# A nanobody against a ricin-type beta-trefoil lectin domain

The target was a ricin-type beta-trefoil lectin domain protein from Nonomuraea, and the binder was a nanobody (VHH).

Target sequence: MSRRAKIAKVALTATVLAALTPTAPALADSGYVIKNVSTLMCLTIGGDSSTRRMGNIARTWECQPGLQGYLWNRTARSQLASADFHGKLCIDAPKGPLVLVRRCGSDLKHQRLTFSTIKTNYGDWFLIKWTGLSPATCLNSNDKGQVFGSRCDPGSTNQNWTLGPRVRVGK

Starting nanobody: EVQLVESGGGLVQAGGSLRLSCVASGINASLIIAAWYRQPPGNERDWVATIGIDRIRYADSVKGRFTVSRDNAKNTLYLQMNSLEPEDTATYYCWDWYRNIWGQGTLVTVSS

This is the structural model for those sequences.
């Protein structure tokens, strides 16, 4: 009998979870900037760009280094959590038109997201989709800085996102 | 190992003009999406303009006075600054949007 099944199961599952785990807790004060391809703005916890005040909704604003609320990590439960709030606030699906930022929960289907890669001549872009919503719903943003869910359309650059390198909070 | 180098800063009278350059160098150094930021003395870094694949965005404070352009053959980003005001005094930085890397900056001083 081949050993492949035993090694593949243990190595693959553990490696994937371990890779996600060290990036978040080992770099607790770091995360990724998430950029909208169409608007050229960055995903943030809502606020006024001039005052950097925080709210409980998702927005996009001009990408500025060192701003609070701009850094994100994926949790082991596939949530998108704010590094600036120690992984305690997560992107949540809307009940109305706007995407909320709420306390990260363990059983909330509205907080689980997948990042599907879109290969382009300009690099990798991502479609960010809620796994637990029907119909299929993807993260979207517009020129007014509103962040909302819409039917997934990988061809819409308003639903295409890029990741920056990991950045330390306050840098 | 891409590096960004800004140049073209200096002293200019109010109402004058300057053109800043940002040259990307290194292996595969292309500026596909890039931005200009500025840091006034004693203040935080402010966004000025971003050039993407098919659009350009400007901060309201510079619209109509500043123009961003890119020369892909030279891996160079430009900022043409016209009708300069003393409030435009700052160190100007180039930012590679994709790679999240910064240049060292070039100082612009606008005197009244």
């Amino acid at each position: 009998m081949s050993r492949r099944a035993k090694i593949a199961k243990v190595a693959l599952t553990a490696t994937v979870l371990a890779a996600l785990t060290p990036t978040a807790p080992a770099l607790a004060d770091s995360g990724y900037v998430i950029k909208n391809v169409s608007t050229l703005m960055c995903l943030t916890i809502g606020g006024d760009s001039s005052t950097r005040r925080m709210g409980n909704i998702a927005r996009t604003w001009e990408c500025q280094p060192g701003l609070q609320g701009y850094l994100w990590n994926r949790t082991a439960r596939s949530q998108l959590a704010s590094a600036d709030f120690h992984g305690k606030l997560c992107i949540d699906a809307p009940k109305g038109p706007l995407v909320l930022v709420r306390r990260c929960g363990s059983d909330l289907k509205h907080q689980r997201l997948t990042f599907s890669t879109i290969k382009t001549n300009y690099g990798d872009w991502f479609l960010i989709k809620w796994t637990g919503l029907s119909p299929a719903t993807c993260l979207n943003s517009n020129d007014k800085g509103q962040v909302f869910g819409s039917r997934c359309d990988p061809g819409s650059t308003n639903q295409n996102w890029t990741l920056g390198p990991r950045v330390r909070v306050g840098k | 190992e891409v590096q960004l180098v800004e140049s073209g800063g200096g002293l200019v009278q109010a109402g004058g003009s300057l053109r800043l350059s940002c040259v990307a160098s290194g292996i595969n150094a292309s500026l596909i999406i890039a931005a200009w930021y500025r840091q006034p003395p004693g203040n935080e870094r402010d966004w000025v303009a971003t050039i993407g694949i098919d659009r350009i965005r400007y901060a309201d404070s510079v619209k109509g006075r500043f123009t961003v352009s890119r020369d892909n053959a030279k891996n160079t980003l430009y900022l043409q600054m016209n009708s300069l005001e003393p409030e435009d005094t700052a160190t100007y930085y180039c930012w590679d949007w994709y790679r999240n890397i910064w240049g060292q900056g070039t100082l612009v001083t606008v005197s009244s």

Residues are numbered sequentially along each chain, without an antibody numbering scheme. All structures and binding effects described here were computed, not observed.

The site combined strand residues of the target, including K35, L40, M41 and W125, with loop residues such as E62, C63, Y122, D143, T162 and P165. All three nanobody CDRs touched it, as did framework residues including Y37, W47 and W102. Each variant was made from, and compared with, the best design so far, called the template.

## The CDR2 contacts

When R55Y was introduced, the predicted complex was far weaker. The binder's R55 had formed a salt bridge with target D143, hydrogen-bonded to the backbone of S38 and rested against L40. The variant could not be placed reliably on the target. Tyrosine has no positive charge, so losing the pairing with D143 was a plausible cause.

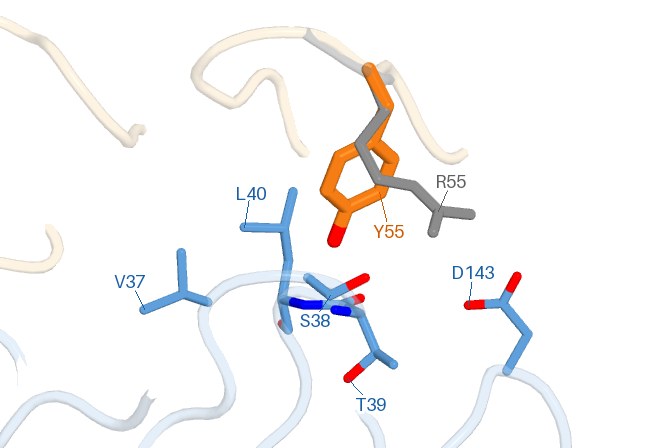
R55Y overlaid on the template's pose near target S38, L40 and D143, with the old side chain gray, the new one orange and target residues blue. Dashes in these pictures mark polar contacts in a single prediction; the discussion ignores those that don't recur across predictions.

I53D made the nanobody bind much worse in the prediction. Its I53 had lain against the target's aromatic Y122 and W125, whereas the aspartate variant had no dependable binding mode. Burying a carboxylate against these rings would probably cost hydration with little in return.

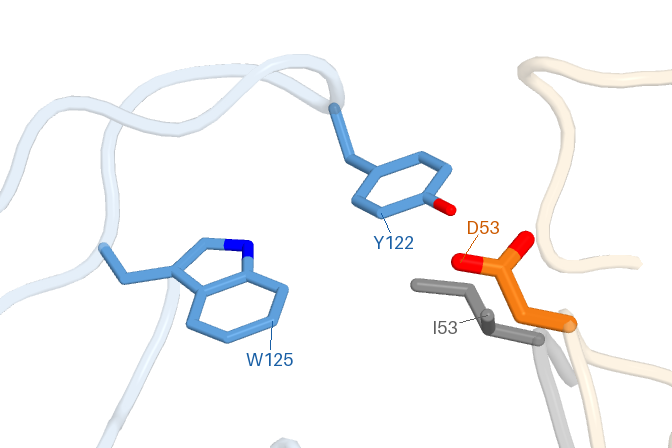
I53D overlaid on the template's pose beside target Y122 and W125.

## CDR3, with a neighbor in CDR1

For W97I/Y98V, both in CDR3, the computed verdict was much worse. The binder's W97 had covered target K35, N36, L40 and T162 and made a backbone hydrogen bond to K35, while Y98 had touched T162. No convincing complex emerged. Two smaller, branched side chains may have left this surface poorly covered, but their effects could not be separated.

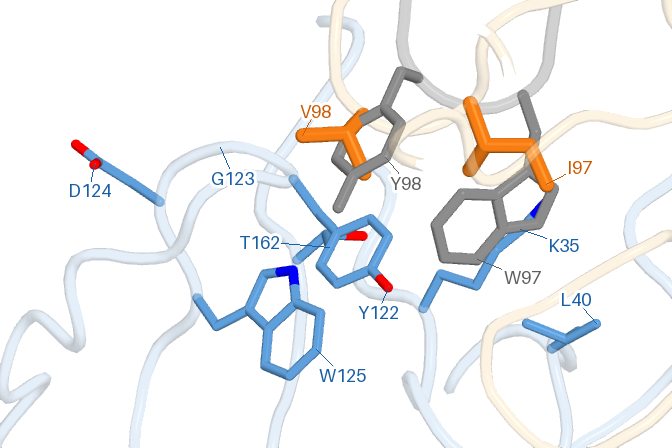
W97I/Y98V with target K35, L40, Y122, W125 and T162.

With I32L/Y98Q, the modelled complex became far tighter, and this variant became the template. In CDR1, L32 gave up the contact that I32 had made with target Y122, and neighboring L31 took it over. In CDR3, Q98 left T162 to lie against target Y122 and G123, hydrogen-bonding to W125 and the backbone of D124. The binder's R57 also reached L40 and W97 reached V37, while W95 lost C63. Glutamine's flexible amide appeared to suit these polar partners, although neither substitution could be credited alone.

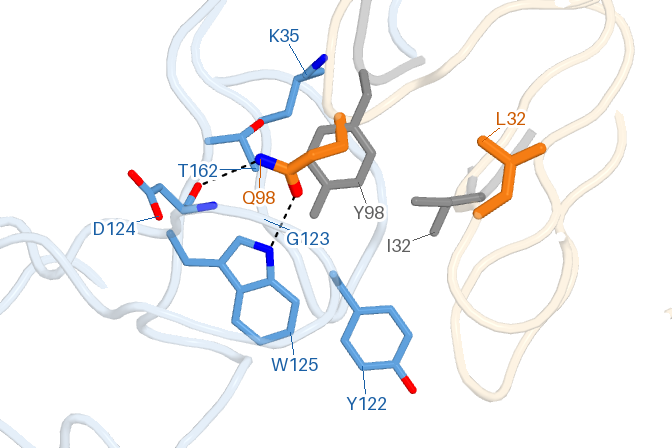
I32L/Y98Q with target Y122, G123, D124, W125 and T162.

N100D left predicted binding about the same, and it was not kept. The binder's N100 had hydrogen-bonded to target K35 and touched P165, and D100 retained only the proline contact. Attraction between aspartate and the nearby lysine may have offset the lost bond.

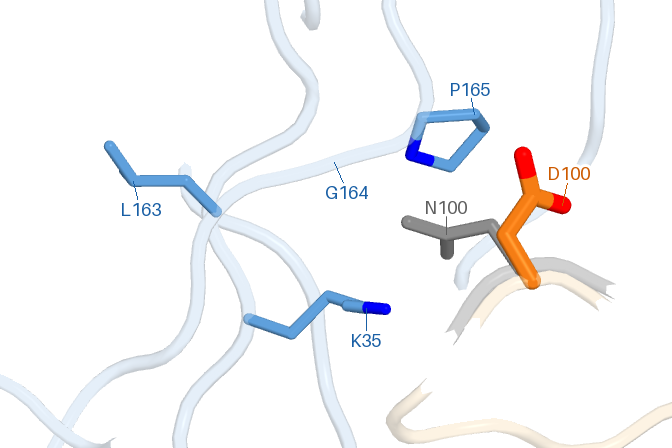
N100D with target K35, G164 and P165.

W97Q was judged much worse computationally. The tryptophan had spread across target K35, N36, V37, L40 and T162, and with glutamine the nanobody found no credible position. Since glutamine could in principle make the same backbone bond to K35, the missing aromatic surface was the likelier explanation.

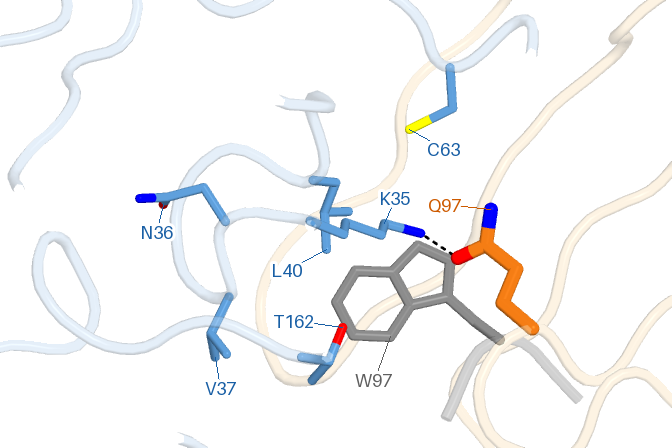
W97Q with target K35, N36, V37, L40 and T162.

When N100R was introduced, the complex was predicted to be far weaker. R100 lost the asparagine's contacts with target K35 and P165 and merely grazed L163. The whole nanobody shifted: its Y37 left C63 and P65, W47 moved from E62 to C63 and Q64, and E44 met K171. A long, positive side chain probably fitted badly beside K35.

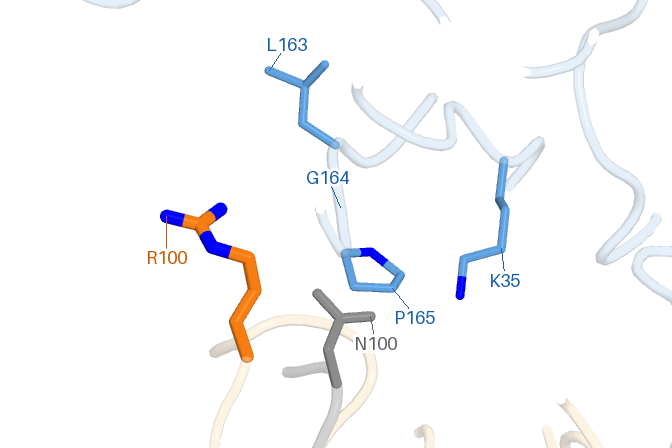
N100R with target K35, L163 and P165.

## The surfaces around target Y122 and L40

I53F made the nanobody bind much worse in the model. F53 kept the isoleucine's contacts with target Y122 and W125 and added V37 and T157. However, the binder's W97 lost N36 and V37, and Q98 lost its bond to the D124 backbone. The larger ring seemed to gain its own contacts at the expense of CDR3.

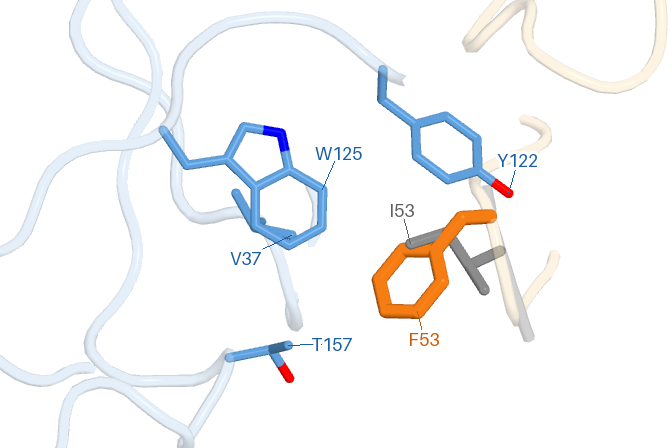
I53F with target V37, Y122, W125 and T157.

For I33W/R57Y, the prediction was again much worse. I33 in CDR1 had only brushed target L40 and Y122, while R57 in CDR2 had lain along L40 and M41. The variant had no well-defined complex. Crowding by tryptophan or loss of the flexible, charged arginine could each have been responsible.

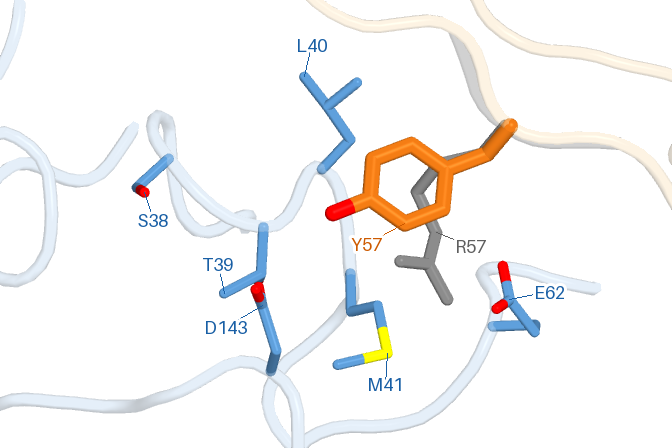
R57Y overlaid on the template's pose near target L40, M41 and E62.

## CDR3 positions 98 and 100

With N100S, the predicted complex was tighter, and the substitution joined the template. Serine kept the hydrogen bond to target K35 but gave up P165. Elsewhere, the binder's Q98 gained T162, and W95 and W102 gained P65. A smaller polar side chain may have let the loop settle while still reaching the lysine.

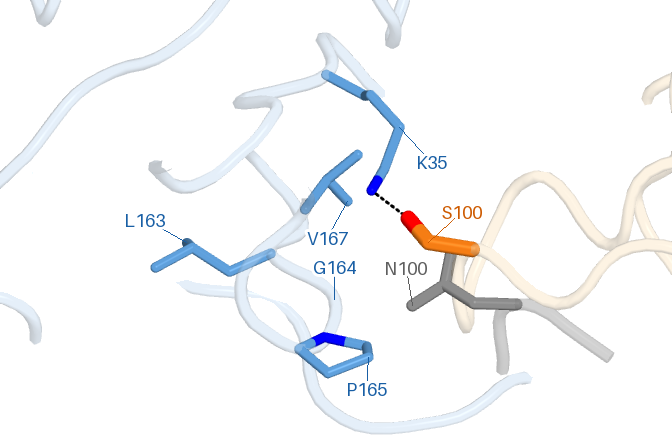
N100S with target K35, G164 and P165.

Q98F was expected to make binding much worse. Phenylalanine touched target Y122, W125 and T162, but its side chain could not reproduce glutamine's hydrogen bonds to W125 and the D124 backbone. The binder's S100 also lost its bond to K35. This suggested that nonpolar contact could not replace the amide here, and it lent support to a role for Y98Q in the earlier gain.

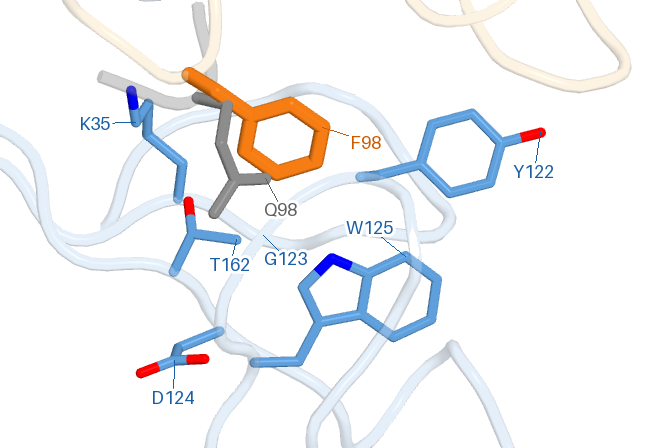
Q98F with target K35, Y122, D124, W125 and T162.

The computed verdict on Q98T/S100D was worse. T98 made only a backbone hydrogen bond to target K35, abandoning glutamine's contacts along Y122 to W125 and with T162. D100 traded serine's bond to K35 for contact with P165. Threonine was probably too short to reach glutamine's partners, but either substitution could have contributed.

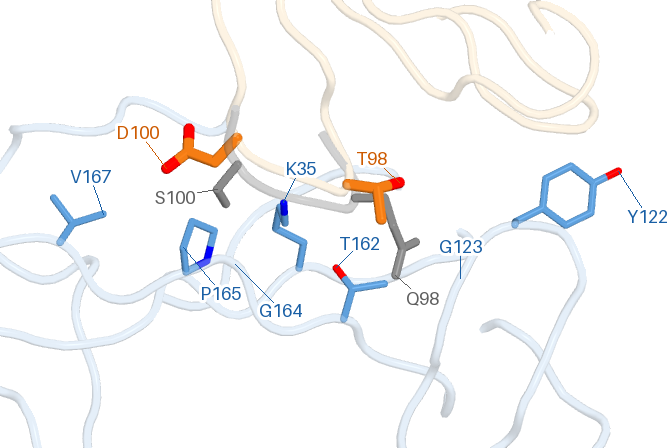
Q98T/S100D with target K35, Y122, T162 and P165.

## Charged and hydrophobic contacts across the CDRs

When R57E was introduced, the modelled complex was far weaker. In this template, the binder's R57 had formed a salt bridge with target E62 as well as touching L40 and M41. The variant could not be positioned with any certainty. Reversing the charge presumably replaced attraction to E62 with repulsion.

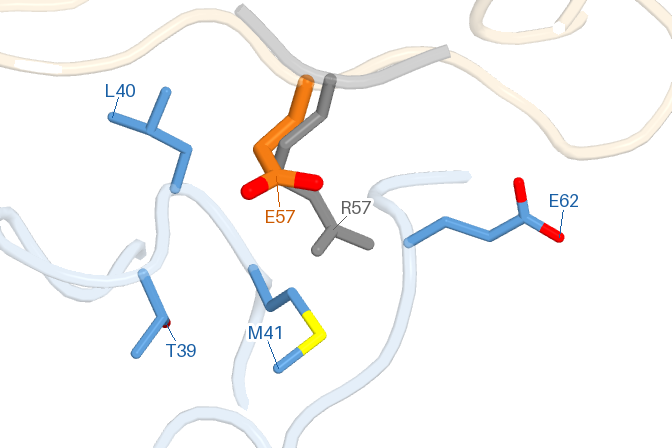
R57E with target L40, M41 and E62.

R99Y made the nanobody's predicted binding much worse. R99 in CDR3 had hydrogen-bonded to the backbone of target Y122, and no trustworthy arrangement was found with tyrosine. The rigid ring may have lacked arginine's reach, although that contact alone hardly explained so large a loss.

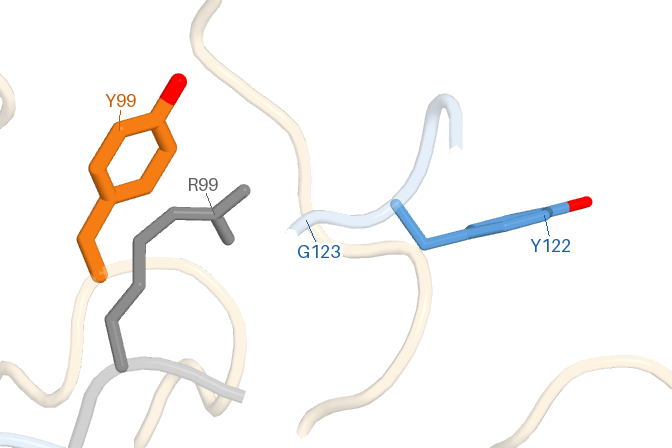
R99Y overlaid on the template's pose beside target Y122 and G123.

For W97F, the computed verdict was better, and it was carried into the template. Phenylalanine kept the backbone bond to target K35 and the contacts with K35, L40 and T162, while releasing N36 and V37. The binder's W95 regained C63, and Q98 added a backbone bond to K35. Together with the glutamine result, this suggested that the position favored an aromatic ring, with the smaller ring letting its neighbors fit more closely.

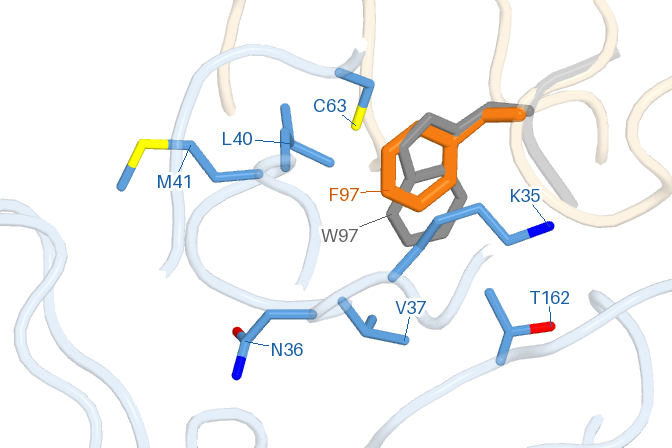
W97F with target K35, N36, V37, L40 and T162.

With L31F, the complex was predicted to be far weaker. L31 in CDR1 had rested against target N121 and Y122, and the variant yielded no reliable model of binding. The bulkier, stiffer phenylalanine may not have fitted against this loop.

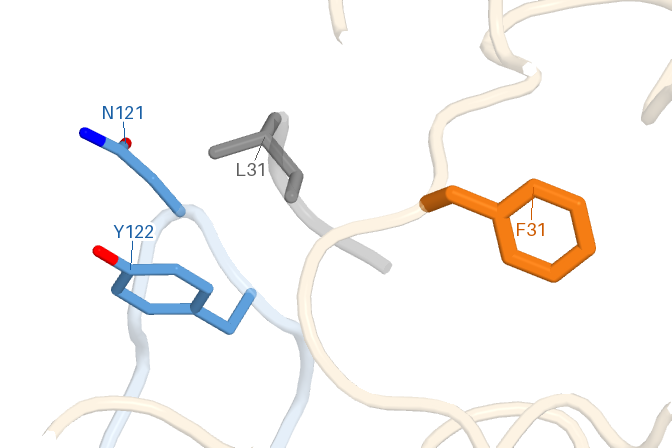
L31F overlaid on the template's pose beside target N121 and Y122.

I53N made the nanobody bind much worse in the prediction. Where the binder's I53 had met target Y122 and W125, asparagine left the binding mode unresolved. Because asparagine is neutral, charge alone was unlikely to explain the aspartate result. All three substitutions here pointed to a need for a nonpolar side chain of moderate size.

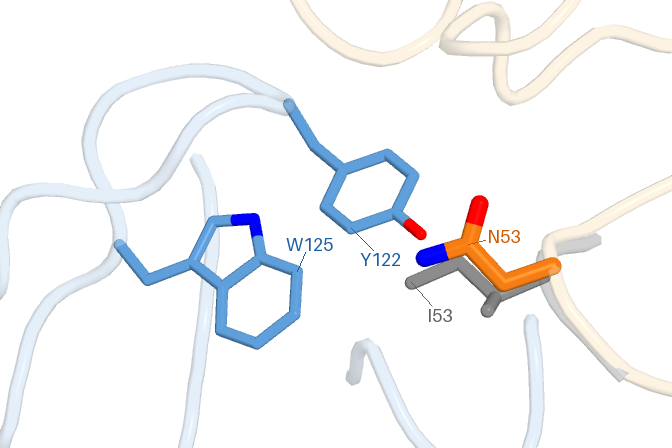
I53N overlaid on the template's pose beside target Y122 and W125.

## What the target favors

The best design carried I32L/W97F/Y98Q/N100S. It was predicted to bind far better than the starting nanobody, with a confidently modelled interface.

Final nanobody: EVQLVESGGGLVQAGGSLRLSCVASGINASLLIAAWYRQPPGNERDWVATIGIDRIRYADSVKGRFTVSRDNAKNTLYLQMNSLEPEDTATYYCWDFQRSIWGQGTLVTVSS

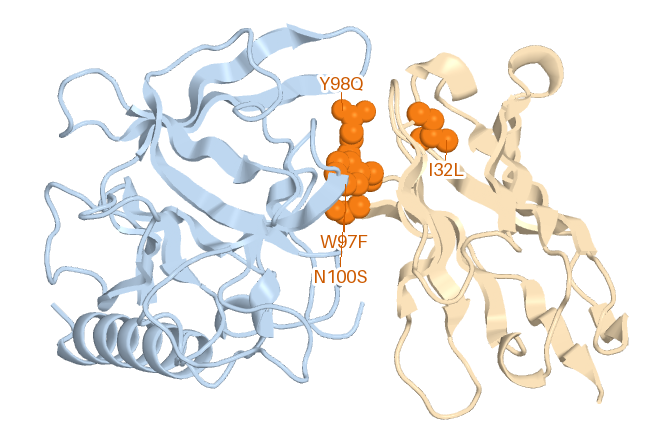
The final complex, with the target pale blue, the binder pale orange and side chains that differ from the start as orange spheres.

In CDR3, the predictions favored an aromatic residue at 97, preferably phenylalanine, over target K35, L40 and T162. They favored glutamine at 98 for hydrogen bonding to W125 and nearby backbone, arginine at 99 for the Y122 backbone, and a small serine at 100 for K35.

In CDR1 and CDR2, they favored the medium-sized aliphatic L31 and I53 against target Y122, and arginines at 55 and 57 across L40, near the acidic D143 and E62. The binder's Y37, W47, T50, W95 and W102 completed the interface but were never varied.

The predictions disfavored polar side chains at 53 or 97, phenylalanine at 31, 53 or 98, arginine at 100, and the tested replacements for the arginines at 55, 57 and 99. Overall, they favored side chains matched in size and polarity to their target partners over added bulk.